The starting design is an antibody Fv modelled against a HicA family toxin from a type II toxin-antitoxin system of a Candidatus Pacearchaeota archaeon.

Target sequence: MKLKNIKSKEVLKILQKQGFEIRRQAGTHVILRRENRTVVVPIHREIMPIGTLKSIEKQSGVDFRELFS

Starting design: VH: QVQLLESGGKLVKPGGSLRLSCAASGFTFSSYGMIWIRQAPGKGLEWISYINFDGSRKIYADSLMGRFTISRDNAKNSLYLQMNSLRTEDTAVYYCARSDFILIPVKDFDSSSEHWGQGTLVTVSS VL: DIVMTQSPLSLPVTPGEPASISCRSSQSLDDGNGFPSLEWYLQKPGQSPQLLIYLASNLESGVPDRFSGSGSGTDFTLKISRVEAEDAGVYYCMQEHGHKWTFGGGTKVEIK

Every structure here is predicted, and every binding outcome is calculated from those structures rather than measured. Antibody residues are marked HC (heavy chain) or LC (light chain) and numbered sequentially along each chain; unmarked residues belong to the target.

CDR-H3 lies along the target strand from Glu21 to Gln25, making backbone hydrogen bonds. HC Asp100, HC Glu114 and LC Glu39 form salt bridges at Arg23 and Arg24, while LC Glu96 pairs with Arg33. CDR-L1 reaches Thr38, Val40 and Gln59.

The first candidate, HC D100G, removes an aspartate that packs against and pairs with Arg23 and Arg24. Computed binding goes up, making this the incumbent. Glycine hardly touches the target, but the backbone of HC Ser99 gains a hydrogen bond to Arg23. Room or backbone freedom may matter more here than charge.

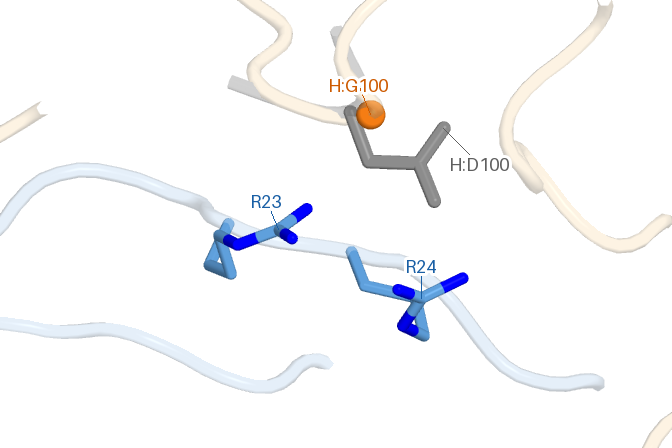
HC D100G beside Arg23 and Arg24, with the old side chain gray, the new residue orange and target residues blue. The close-ups each come from a single predicted structure, whose polar contacts are dashed; the text goes by what most predictions agree on, which may be fewer bonds.

HC L103M, LC D31H and LC G98K come next. The leucine's backbone bonds to Gln16, the aspartate contacts Arg37 and Thr38, and the glycine grazes Glu35. The set is predicted to weaken binding sharply. No reliable pose emerges, so the cause cannot be traced.

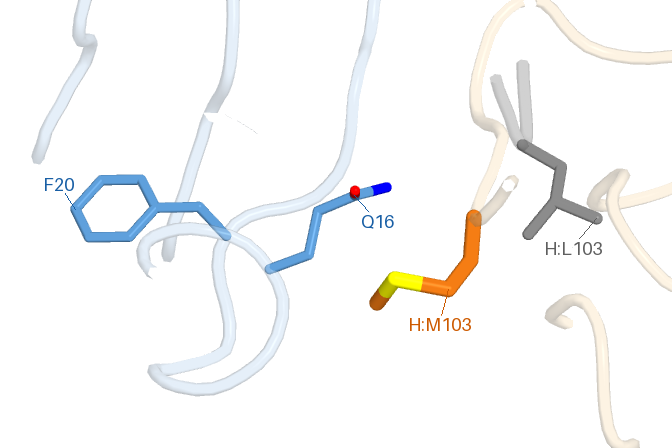
HC L103M with Gln16 and Phe20.

HC S112R, LC D31G and LC E39Y replace a serine bonded to the Gln25 backbone, the aspartate at Arg37 and Thr38, and a glutamate bridging Arg23 and Arg24. The calculation strongly disfavors them. All three replacements make only glancing contact, and HC Glu114 loses Arg24. Removing acids and adding a positive charge probably suits this basic surface poorly.

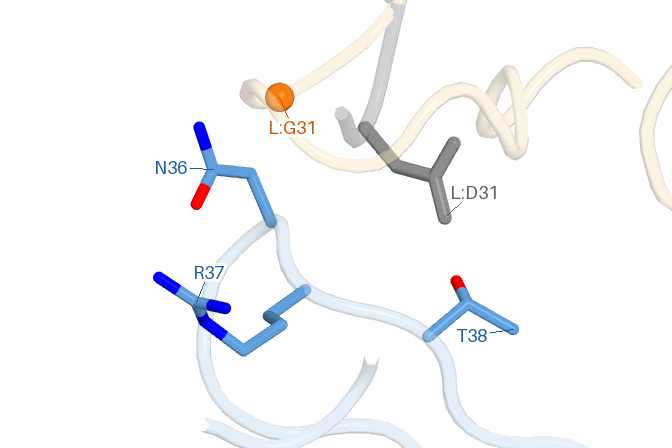
LC D31G with Asn36, Arg37 and Thr38.

Another candidate combines HC G100Q, I102W and S111H. The glycine skims the strand, the isoleucine packs against and backbone-pairs with Ile22, and the serine bonds to Gln25. Computed binding falls steeply. The glutamine packs against Glu21 through Arg23, but the other two barely engage and the HC Ser99 bond disappears. Added bulk may push the loop out of register.

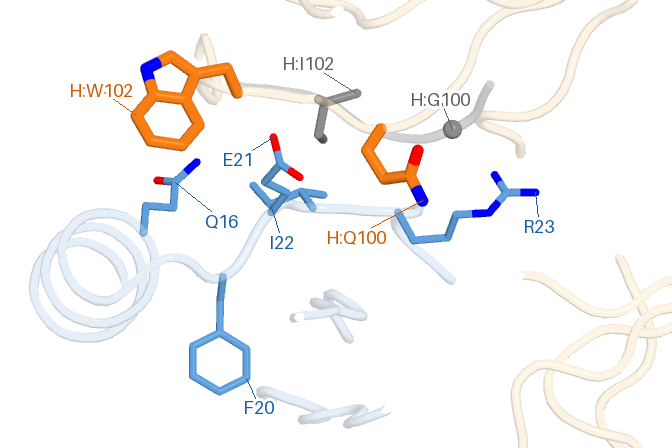
HC G100Q and I102W near Gln16 and Phe20 through Arg23, with the old binder laid onto the new pose.

HC G100K changes only that lightly touching glycine. It is predicted to be severely damaging, and the model finds no dependable pose. A long, positive side chain beside two arginines plausibly brings both crowding and repulsion.

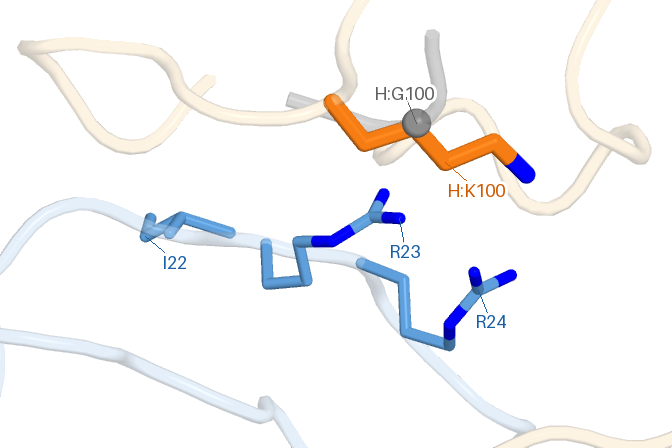
HC G100K with Ile22, Arg23 and Arg24.

HC S112D, HC S113Y and LC E39Q alter the serine bonded to Gln25, its neighbor grazing Arg24, and the glutamate bridging both arginines. Together they are predicted to impair binding. The tyrosine packs on Arg24 and bonds to Gln25, but LC Gln39 forms no salt bridges and HC Glu114 loses both of its own. The new aspartate barely reaches Arg24, so it apparently cannot compensate.

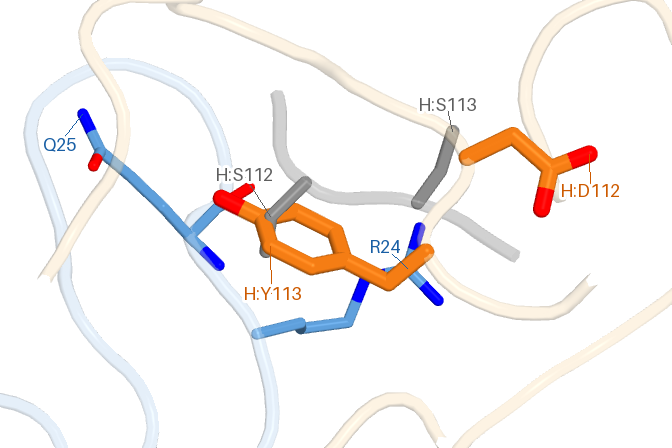
HC S113Y and S112D with Arg24 and Gln25.

With HC G33S, LC S37W and LC W101R, the residues replaced are a glycine without steady contact, a serine against Arg33, and a tryptophan brushing Arg23. This candidate is predicted to strengthen binding and becomes the incumbent. The pose shifts: LC Trp37 packs against Arg23, Arg24, Ile31 and Arg33, while HC Ser33 and HC Tyr50 hydrogen-bond to Glu21. A broad ring suits the flat faces and aliphatic stems of arginines. These gains may outweigh placing LC Arg101 near like charges, though no mutation is tested alone.

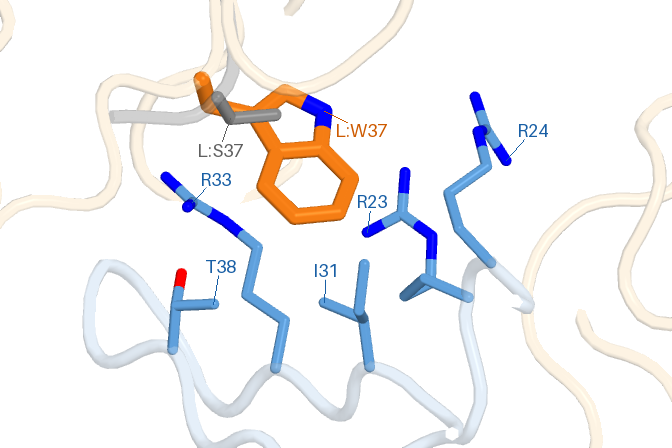
LC S37W with Arg23, Arg24, Ile31, Arg33 and Thr38.

Next are HC F101G, HC F109I and LC G98Y. The first phenylalanine contacts Gln16 and Ile22, the second packs on Ile22, Gln25 and Val30, and the glycine's backbone bonds to Asn36. The trio is predicted to be tolerated, without displacing the incumbent. HC Gly101 keeps the backbone bond to Ile22, HC Ile109 still covers Ile22 and Val30, and LC Tyr98 packs on Glu35 and Asn36. Small gains and losses may cancel.

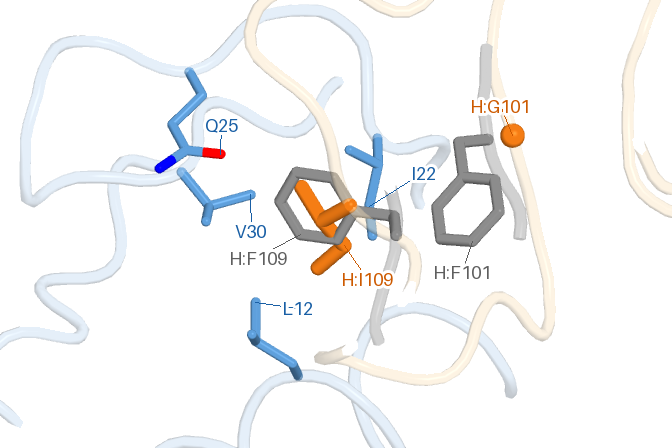
HC F109I and F101G with Leu12, Ile22, Gln25 and Val30.

LC E96A removes a carboxylate that now bridges Arg23 and Arg33. Computed binding drops heavily. Alanine retains the backbone bond to Arg33 but neither salt bridge, and HC Ser33 loses Glu21. As a single mutation, this is good evidence that the acidic side chain matters.

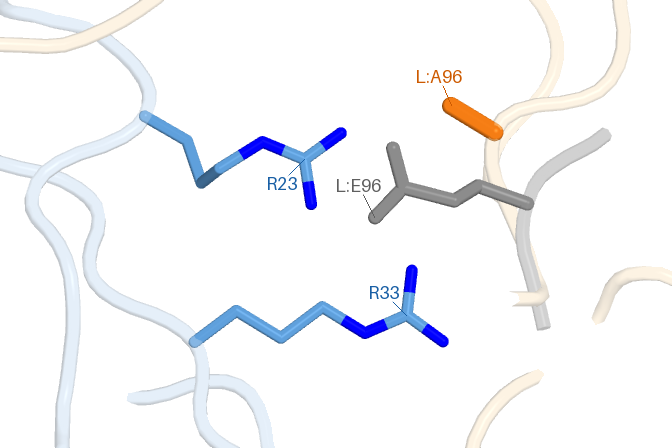
LC E96A with Arg23 and Arg33.

HC I102T, LC L55M and LC G98S change residues touching Glu21, Ile31 and Asn36, respectively. The calculation disfavors the combination. Threonine and methionine keep their predecessors' packing, but the serine loses Asn36 and LC Tyr54 loses its bond to Gln25. Other hydrogen bonds form, so the contacts do not clearly explain the decline.

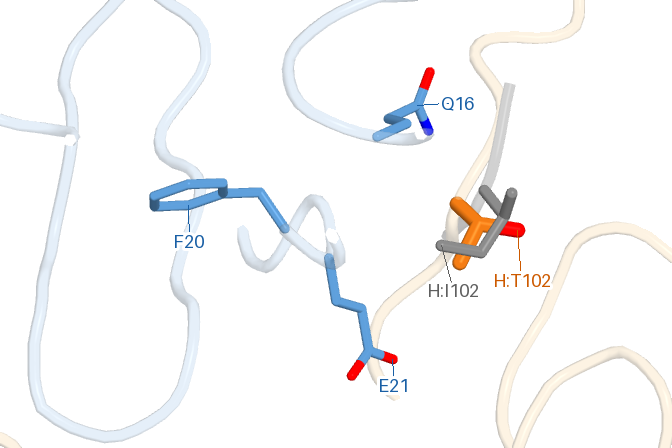
HC I102T with Gln16, Phe20 and Glu21.

HC F101W enlarges the ring on Ile22, at a residue whose backbone bonds to Ile22 and Gln16. Computed binding is essentially unchanged, and the incumbent stays. Tryptophan preserves both Ile22 contacts. Since glycine also keeps that backbone bond, the main chain seems more important here than ring size.

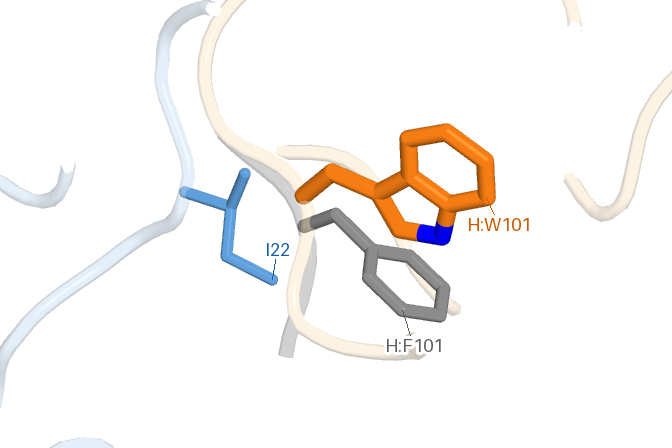
HC F101W with Ile22.

HC R57M, LC W37F and LC L55F replace an arginine now paired with Glu35, the tryptophan in the arginine cluster, and a leucine on Ile31. They are predicted to impair binding greatly. Methionine makes no lasting contact, and LC Phe37 reaches only Arg23 and Arg33. LC Phe55 covers Arg24 and Ile31, but CDR-L1 loses bonds to Thr38 and Gln59. The lost salt bridge and smaller ring could both contribute.

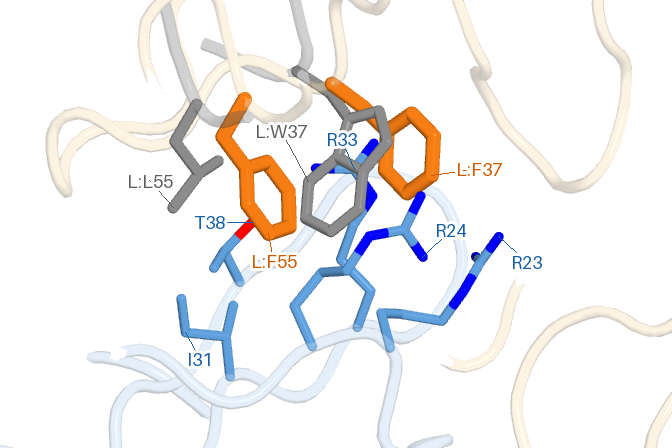
LC W37F and L55F with Arg23, Arg24, Ile31, Arg33 and Thr38.

HC S112F, LC G32I and LC H97T involve the serine bonded to Gln25, a glycine with no stable contact, and a histidine bonded to Asn36. The set is predicted to be advantageous and is carried forward. HC Phe112 packs along Ile22, Arg23 and Arg24, and its backbone bonds to Gln25. LC Ile32 packs on Arg37 and backbone-pairs with Asn36, which the threonine releases. The added nonpolar coverage probably helps; arginine and aspartate at HC position 112 barely reach the target.

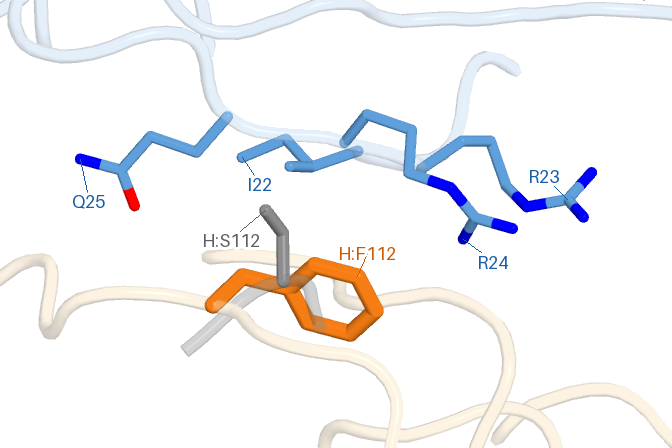
HC S112F with Ile22 through Gln25.

HC G100H, L103T and S111G change the glycine skimming the strand, a leucine now contacting Lys9, Leu12 and Gln16, and a serine grazing Gln25. Computed binding goes down markedly. Histidine packs against and bonds to Arg23, but threonine gives up the helix packing, and HC Gly111 adds nothing. Crowding at the strand or lost helix contact may be responsible.

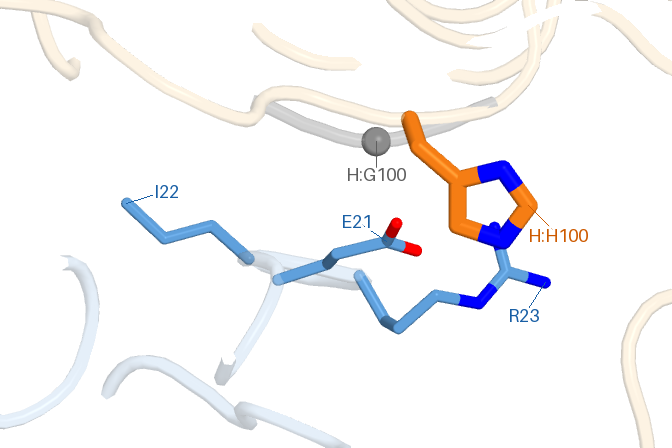
HC G100H with Glu21, Ile22 and Arg23.

HC G100H also appears with HC F109L and LC R101I. The phenylalanine covers Ile22, Gln25, Val30 and Ile43, and the arginine sits near Arg23 and Arg24. This candidate is predicted to weaken binding substantially. Histidine again bonds to Arg23, leucine covers only Ile22 and Val30, and isoleucine makes no steady contact. Bonds to Glu21 and Glu35 are lost, as is that of HC Ser99. Histidine is the shared suspect, though never isolated.

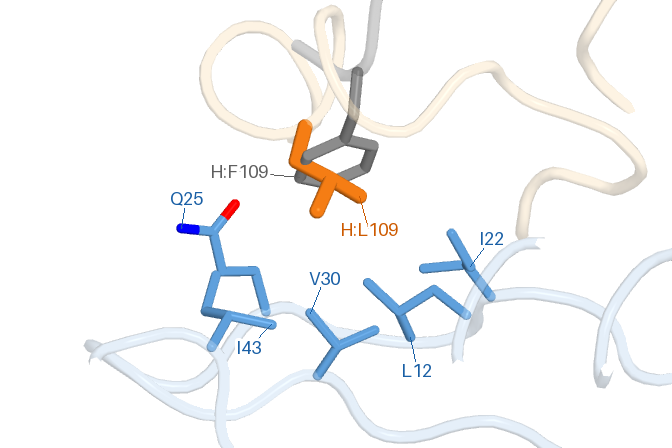
HC F109L with Leu12, Ile22, Gln25, Val30 and Ile43, with the old binder laid onto the new pose.

HC I104D replaces an isoleucine that barely meets Lys13, Gln16 and Lys17. The calculation is indifferent, and the incumbent remains. The aspartate finds no steady partner, suggesting that nearby lysines are not enough to reward an acid.

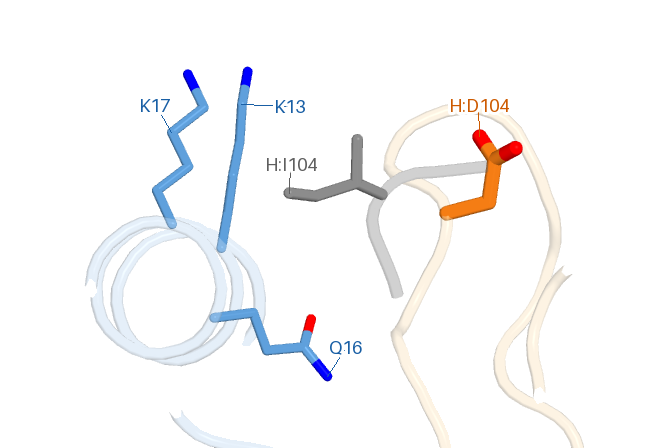
HC I104D with Lys13, Gln16 and Lys17.

The best design overall carries HC G33S, D100G and S112F with LC G32I, S37W, H97T and W101R. It is predicted to bind far better than the start, with a confidently modelled interface.

Final design: VH: QVQLLESGGKLVKPGGSLRLSCAASGFTFSSYSMIWIRQAPGKGLEWISYINFDGSRKIYADSLMGRFTISRDNAKNSLYLQMNSLRTEDTAVYYCARSGFILIPVKDFDSFSEHWGQGTLVTVSS VL: DIVMTQSPLSLPVTPGEPASISCRSSQSLDDINGFPWLEWYLQKPGQSPQLLIYLASNLESGVPDRFSGSGSGTDFTLKISRVEAEDAGVYYCMQETGHKRTFGGGTKVEIK

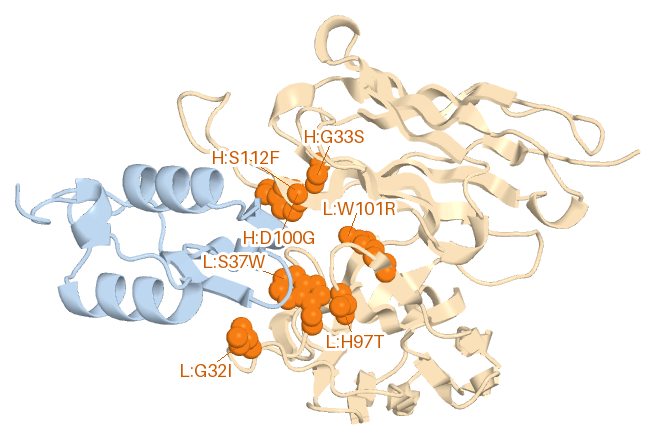
The final complex, with the target pale blue, the binder pale orange and side chains that differ from the start as orange spheres.

The predictions favor a binder that meets Arg23, Arg24 and Arg33 with well-placed acids and broad rings. LC Glu96 has the clearest support among the acids, with LC Glu39 and HC Glu114 pairing with Arg24. LC Trp37 and HC Phe112 supply the rings, though both arrive alongside other mutations. The favored design also keeps backbone pairing at HC position 101, nonpolar side chains at HC positions 103 and 109, hydrogen-bond donors at Glu21, and CDR-L1 contacts from Asn36 to Thr38.

Glycine is preferred at HC position 100, where every larger residue examined belongs to a design with weaker predicted binding. The calculations argue against filling that space, especially with lysine, and against removing the LC acids that pair with the arginines. They show no gain from a larger ring at HC position 101 or an acid at HC position 104.